Side-chain substitutions in a minibinder directed at an Alteromonadales galectin

The target is a galectin from Alteromonadales, possibly a single domain of it: MITDGELTLKSGFKYQVELHSVKTDSMGNLHGGTFKNNTDFQAQIKRDARTAGSWKAVQEMNIQFYYHGNTFHCDILVQDLLEDYPVFQVVKELSM

The starting design is a minibinder of 93 residues: ESPRERLKRVLRRIQRFLAESPDDDGFERLGLSDKGDVLDLAFAVRAGDLDAAVRVVAESYEGFDAERVLALSEDARYEAIADRLERALREAQ

Modelled complex:
Amino acid sequence: MITDGELTLKSGFKYQVELHSVKTDSMGNLHGGTFKNNTDFQAQIKRDARTAGSWKAVQEMNIQFYYHGNTFHCDILVQDLLEDYPVFQVVKELSM
Amino acid sequence: ESPRERLKRVLRRIQRFLAESPDDDGFERLGLSDKGDVLDLAFAVRAGDLDAAVRVVAESYEGFDAERVLALSEDARYEAIADRLERALREAQ
Repeated sequence: MITDGELTLKSGFKYQVELHSVKTDSMGNLHGGTFKNNTDFQAQIKRDARTAGSWKAVQEMNIQFYYHGNTFHCDILVQDLLEDYPVFQVVKELSM
Repeated sequence: ESPRERLKRVLRRIQRFLAESPDDDGFERLGLSDKGDVLDLAFAVRAGDLDAAVRVVAESYEGFDAERVLALSEDARYEAIADRLERALREAQ
């Protein structure tokens, strides 16, 4: 575990998740990471999937976390959504 | 590769297929009418709840005999579920 982060689902619901890896480049830009799946997140994903227009829409989220002196706030795409450690990749870093 | 690990691998292939498919096309081609059923199946398998997993597959696919499969050994239950899902995936591609 590296830190806690806040996932915001496309439906607007927010979840605290344990980040287990964070991938940054040599400039400190975030490219992706992994977080530990949990029961509450899984239950909400199940609810969101029933109203989503596509599987990709369920995968689109926002993450916010503090790491090594920086606050990251990013639009992300979550892969391996149903695994123990979903993987996210940054789509767009938001200015704060 | 154990039968449980095989089933987990088939489920990862299904998730990838759904992620690459536009809109609801992947669900329709797999014969799944409810996106929640995929999640129920995946979570049941991760928890080792084969009763739940068998029921989801039987509700989704005509001719999958839940009572017969539940009477099988644990390994054979995993194999039966994996076989049916793998067939569905092949037919959808």

The site on the target has a helical part, comprising Gln42, Ile45, Lys46, Ala49, Arg50, Trp55 and Val58, and a loop part, comprising Asn37, Gly53, Ser54 and the stretch from Leu81 to Asp84. All structures and outcomes here are computed, not measured, with binding judged from the quality of a predicted interface. Each trial makes a substitution in the incumbent, the best design so far, and is compared with it. The starting design is the first incumbent, and the model cannot place it reliably on the target.

Trial 1 makes R46Y in the binder's helix 3, and computed binding goes down. A flexible, positively charged side chain gives way to a neutral aromatic ring. Neither version settles into a dependable position on the target, so there are no contacts to explain the difference. Arg46 stays in the binder.

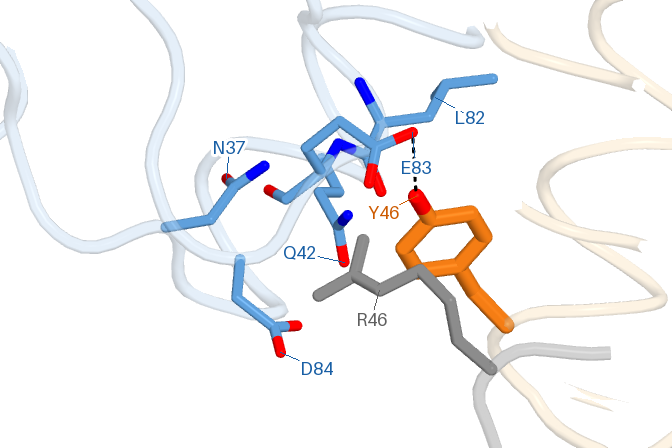
R46Y near the target's Asn37, Gln42, Leu82, Glu83 and Asp84, with the old side chain in gray, the new one in orange and target residues in blue. Only one of the repeated predictions is pictured each time, with dashes for its possible hydrogen bonds; only those that persist from model to model count as bonds in the text.

Trial 2, L18K in helix 1, is disfavored by the calculation. It puts a charge where the binder had a hydrocarbon side chain, but the placement remains uncertain, and the loss cannot be traced to any interaction. The leucine is retained.

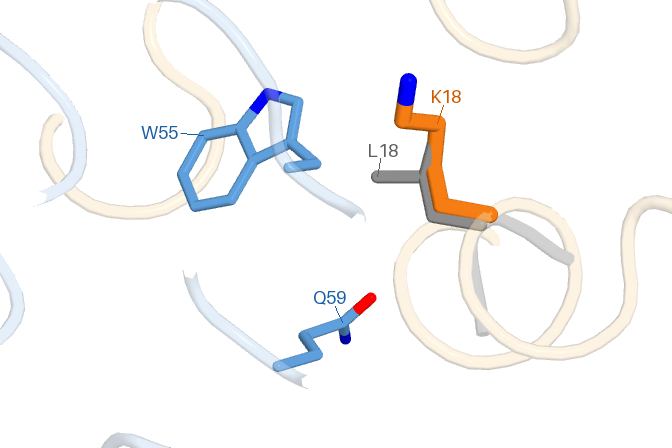
L18K with the target's Trp55 and Gln59, the old binder superimposed on the new pose.

With D40E in helix 3, trial 3 yields a design that is more likely to bind, by the model. The complex now has a defined arrangement, in which the binder's Glu40 lies against the target's Lys46 and forms a salt bridge with it. Glutamate has the same charge as aspartate and is one methylene longer, so the added reach plausibly lets the charges meet. This variant becomes the incumbent.

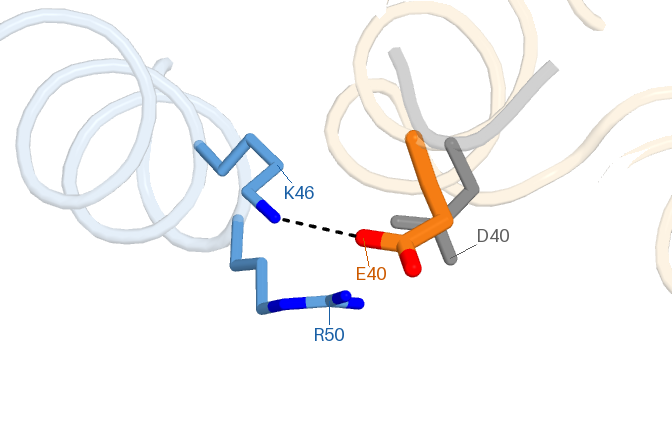
D40E with the target's Lys46 and Arg50.

In trial 4, D37R, also in helix 3, computed binding goes down. The binder's Asp37 forms a salt bridge with the target's Arg50, whereas the arginine variant has no reliable placement. Reversing the charge removes an attraction and would bring like charges together, which probably accounts for the decline. The aspartate stays.

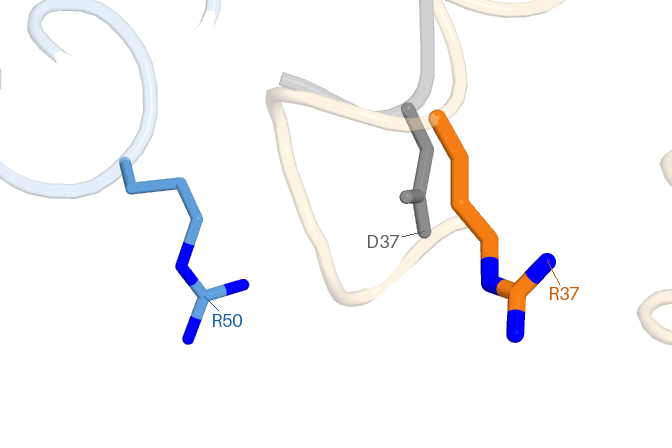
D37R with the target's Arg50.

The L39Q substitution of trial 5 is strongly disfavored by the calculation. The binder's Leu39, in helix 3, nestles against the target's Ile45, Lys46 and Trp55, and with glutamine in its place the model no longer finds a dependable complex. Those neighbors offer largely nonpolar surface, counting the hydrocarbon stem of the lysine. An amide buried there would presumably give up water without finding good hydrogen-bond partners. The incumbent stands.

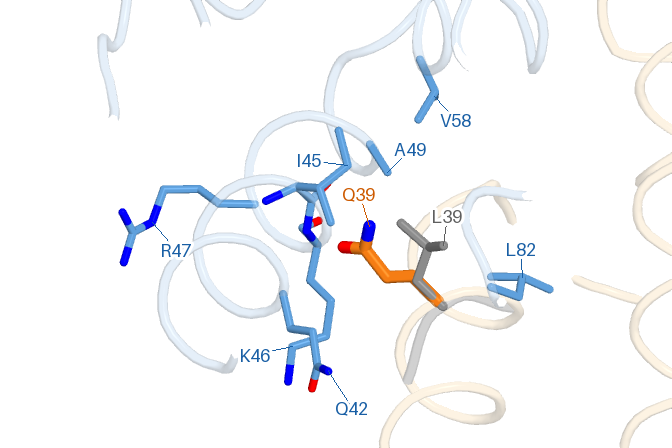
L39Q with target residues including Ile45, Lys46, Ala49 and Val58, the variant superimposed on the earlier design's pose.

Trial 6 introduces F43L, and computed binding goes down sharply. One helical turn beyond Leu39, the binder's Phe43 covers the target's Gln42, Ile45 and Lys46. The leucine variant cannot be positioned with any certainty. Both residues are hydrophobic, which suggests that the size and flat face of the ring matter here. Phenylalanine is kept.

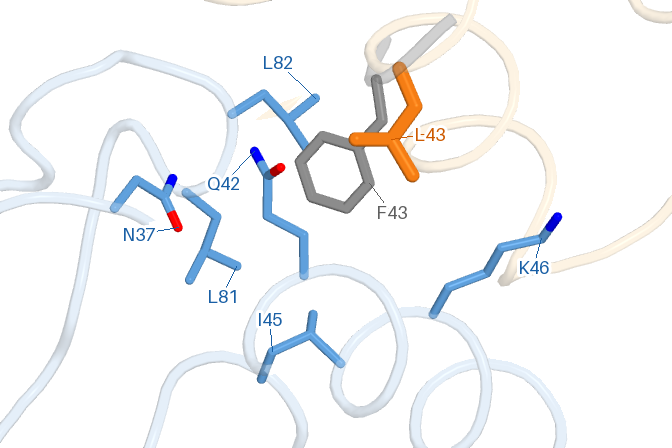
F43L with target residues including Gln42, Ile45 and Lys46.

Trial 7, Q15M in helix 1, is favored by the calculation. The binder's Gln15 touches the target's Trp55, Asp80 and Leu82 and makes hydrogen bonds to the backbone of Leu81 and Leu82. Methionine gives these up and rests against Leu81. Elsewhere, the binder's Asp24 gains a hydrogen bond to the backbone of the target's Trp55, and its Arg46 meets the target's Leu82. The binder's Lys35 loses its contact and backbone hydrogen bond with the target's Ala52, and its Ala42 parts from the target's Leu82.

A flexible, nonpolar side chain may suit these leucine-rich surroundings better than an amide does, although the benefit could also come from the wider rearrangement. The new incumbent carries D40E+Q15M.

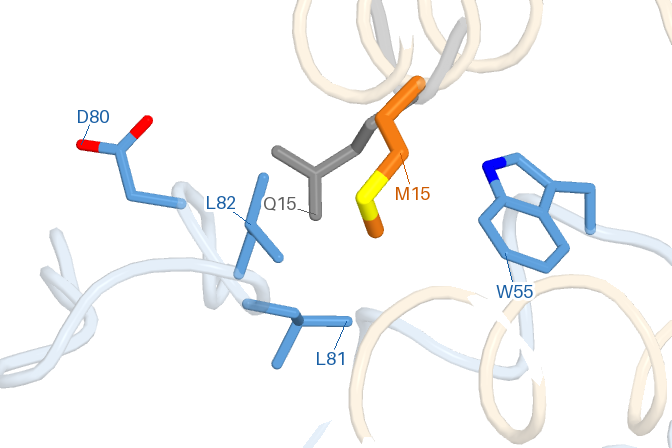
Q15M with the target's Trp55, Asp80, Leu81 and Leu82.

Under L39I, in trial 8, the design is far less likely to bind, by the model. The binder's Leu39 still fits against the target's Ile45, Lys46 and Trp55, but its isomer leaves the complex without a settled arrangement. Isoleucine is just as nonpolar, yet branches closer to the backbone. Taken with the glutamine result, this suggests that the position needs leucine's shape as well as its hydrophobicity. Leucine again remains.

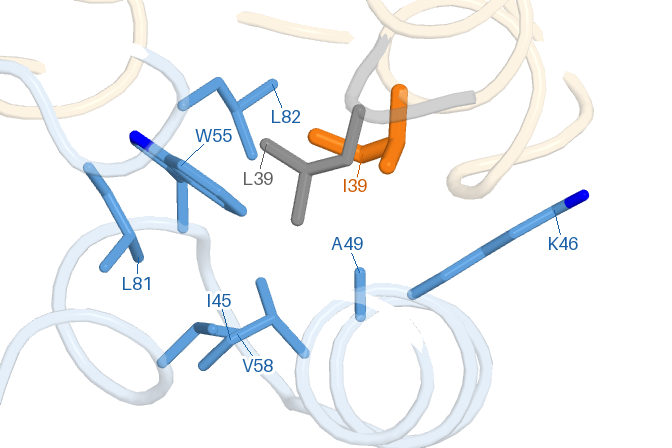
L39I with target residues including Ile45, Lys46, Ala49 and Trp55.

Trial 9 makes R12Q in helix 1, and computed binding goes down steeply. The binder's Arg12 forms a salt bridge with Glu83 in the target's loop. Glutamine is shorter and uncharged, and the variant has no dependable placement. The ion pair therefore seems to help anchor helix 1, and the arginine is retained.

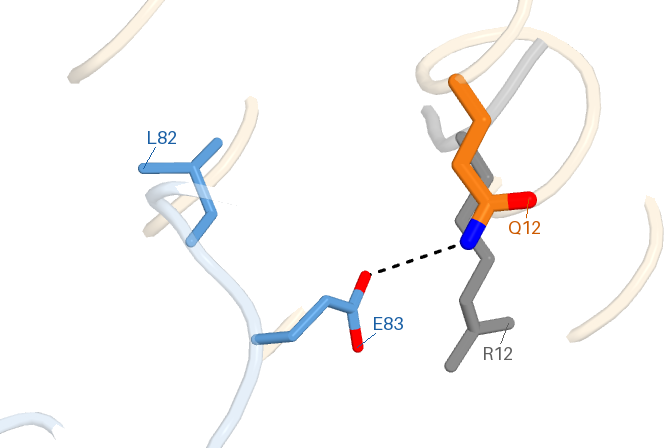
R12Q with the target's Leu82 and Glu83.

The calculation strongly favors K35A, in helix 3, in trial 10. The binder's Lys35 lies along the target's Ala49, Ser54 and Trp55, and alanine keeps the contacts with Ala49 and Trp55 using a much smaller side chain. The binder's Phe27, in helix 2, now reaches the target's Ser54 and Trp55, and its Lys8 reaches the target's Leu82. In exchange, the binder's Met15 leaves the target's Leu81, and its Asp24 loses the hydrogen bond to the backbone of the target's Trp55.

A likely reading is that the long, charged lysine crowds the area around the tryptophan, and that trimming it lets nonpolar groups close in. The incumbent becomes D40E+Q15M+K35A.

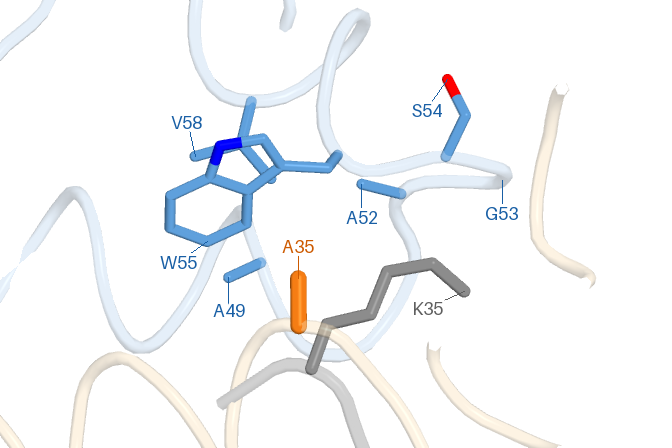
K35A with target residues including Ala49, Ser54 and Trp55.

With E62P in trial 11, computed binding is essentially unchanged. The position lies in a binder loop, and neither residue makes lasting contact with the target. Removing a charge and restricting the backbone appear to be tolerated there, but the substitution is not adopted.

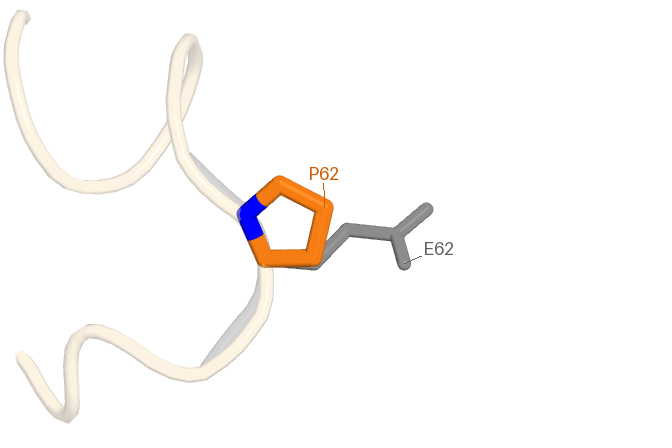
E62P, with no target residue near enough to be drawn.

Trial 12, A71S in helix 5, is neither favored nor disfavored by the calculation. Neither the alanine nor the slightly more polar serine engages the target consistently. At the interface, the binder's Met15 gains contact with the target's Leu82 and its Leu39 loses contact with the target's Ala49, with no evident net effect. The incumbent is unchanged.

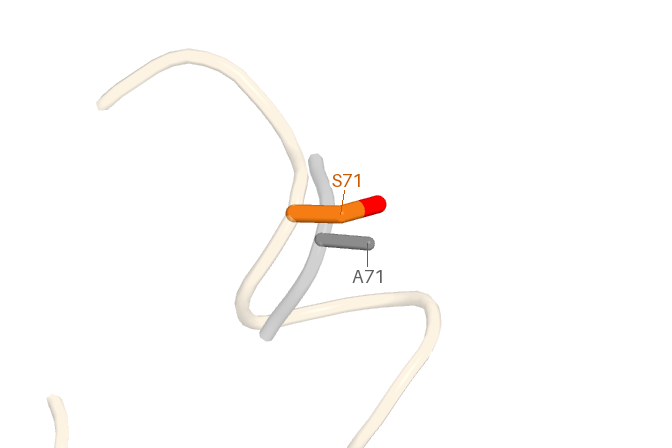
A71S, with no target residue within drawing range.

In trial 13, L18E makes the design much less likely to bind, by the model. The binder's Leu18 rests against the target's Trp55. Glutamate touches both Ser54 and Trp55 and accepts a hydrogen bond from the tryptophan's backbone. Helix 1 also acquires contacts, Leu11 with the target's Leu82 and Met15 with the target's Asp80, along with a salt bridge from Arg12 to that same aspartate. However, the binder's Phe27 loses the target's Ser54 and Trp55, and its Lys8 loses the target's Leu82.

The new interactions apparently fail to make up for the lost nonpolar cover over the tryptophan. Lysine at this position is also disfavored, in trial 2, so a charge of either sign seems a poor replacement. Leu18 stays in the binder.

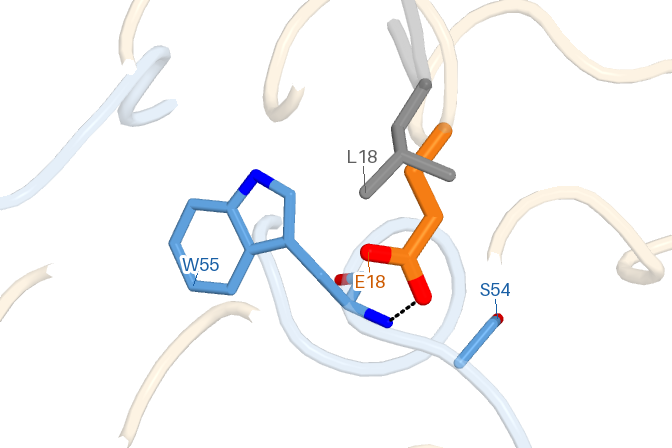
L18E with the target's Ser54 and Trp55.

Trial 14 places G36Y in helix 3, and computed binding stays about level. The binder's Gly36 makes a backbone-to-backbone hydrogen bond with the target's Ala49. Tyrosine instead spreads over the target's Lys46, Ala49 and Arg50 and forms a hydrogen bond with Arg50. That arginine loses its salt bridges to the binder's Asp34 and Asp37, and no longer lies against Asp34. The ring's contacts seem roughly to repay what they displace, and glycine is kept.

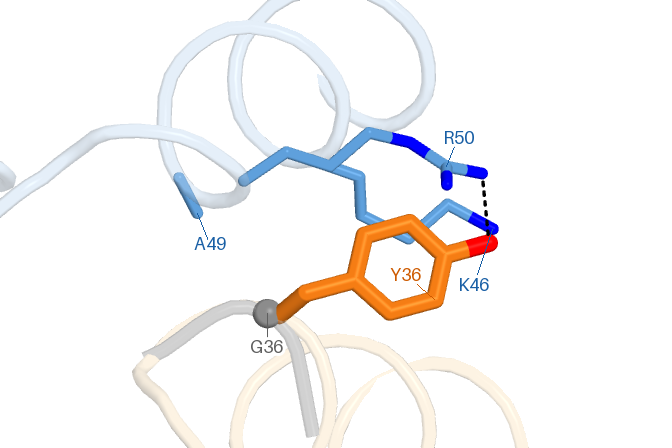
G36Y with the target's Lys46, Ala49 and Arg50.

G36D, in trial 15, is disfavored by the calculation. In place of glycine's backbone hydrogen bond, the aspartate touches the target's Ala49 and Arg50 and forms its own salt bridge with Arg50. The binder's Asp34 and Asp37 lose the same interactions as in the tyrosine variant. Both side chains thus appear to disturb the existing pairing, and aspartate, with less surface to offer, probably compensates less well. The incumbent holds.

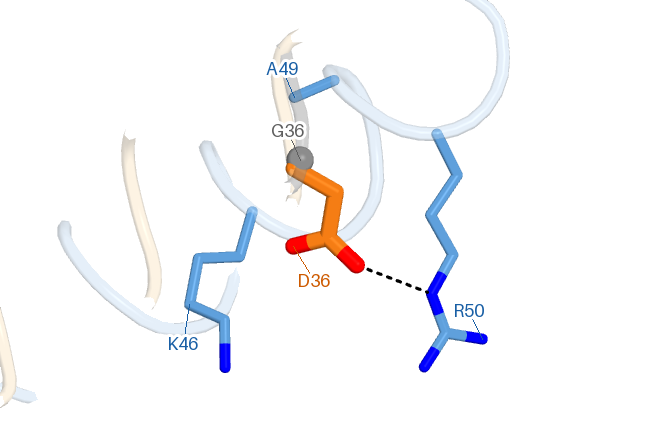
G36D with the target's Lys46, Ala49 and Arg50.

After D23N, in trial 16, the design is about as likely to bind as before, by the model. The binder's Asp23 sits in a loop and only grazes the target's Gly53, Ser54 and Trp55, while asparagine makes no persistent contact. The charge seems to contribute little at this edge of the interface, and the substitution is not kept.

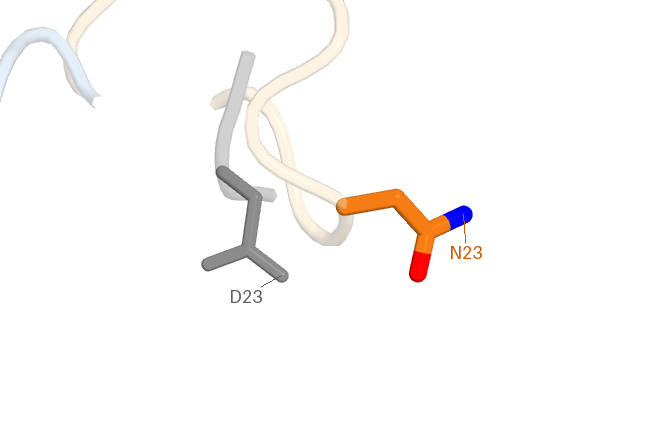
D23N, the old binder superimposed on the new pose, with no target residue close enough to be drawn.

The best design overall is D40E+Q15M+K35A. Its computed binding is far above that of the starting design, and the model places it on the target with confidence.

Its sequence is: ESPRERLKRVLRRIMRFLAESPDDDGFERLGLSDAGDVLELAFAVRAGDLDAAVRVVAESYEGFDAERVLALSEDARYEAIADRLERALREAQ

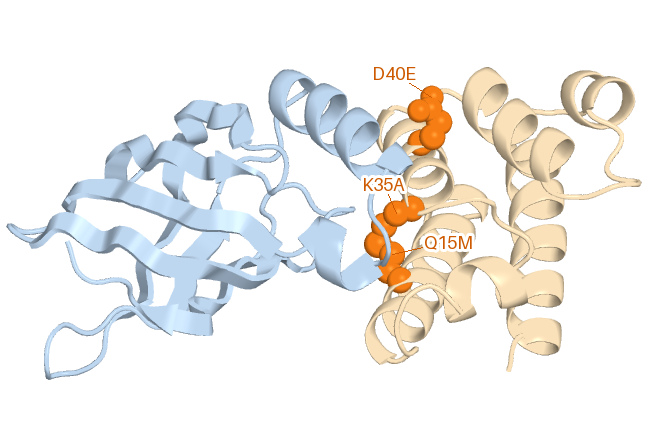
The whole final complex, with the target in pale blue, the binder in pale orange and the side chains that differ from the start as orange spheres.

For this target, the predictions favor a closely fitted nonpolar center. The binder's Met15, Leu18, Phe27, Ala35, Val38 and Leu39 gather around the target's Trp55, while Leu39 and Phe43 cover the target's Ile45 and the adjoining part of Lys46. Among the binder residues tried, the preference is for leucine at 18 and 39, an aromatic ring at 43, methionine over glutamine at 15, and a small side chain at 35. Glycine at 36 allows a backbone hydrogen bond to the target's Ala49, although tyrosine does about as well overall.

Around that center, the predictions favor complementary charges. The binder's Asp34 and Asp37 pair with the target's Arg50, and its Glu40, preferred to the shorter aspartate, pairs with the target's Lys46. The binder's Arg12 and Arg46 pair with the target's Glu83 and Asp84, respectively, and join the binder's Lys8 in lying against the target's Leu82. Its Arg46 also makes a hydrogen bond to the backbone of the target's Asn37.

The substitutions tried at binder positions 23, 62 and 71 make little computed difference. The predictions weigh against a charge at 18, lysine at 35, an amide or altered branching at 39, loss of the ring at 43, loss or reversal of the charges at 12, 37 and 46, and an acid at 36 that competes with the binder's existing salt bridges.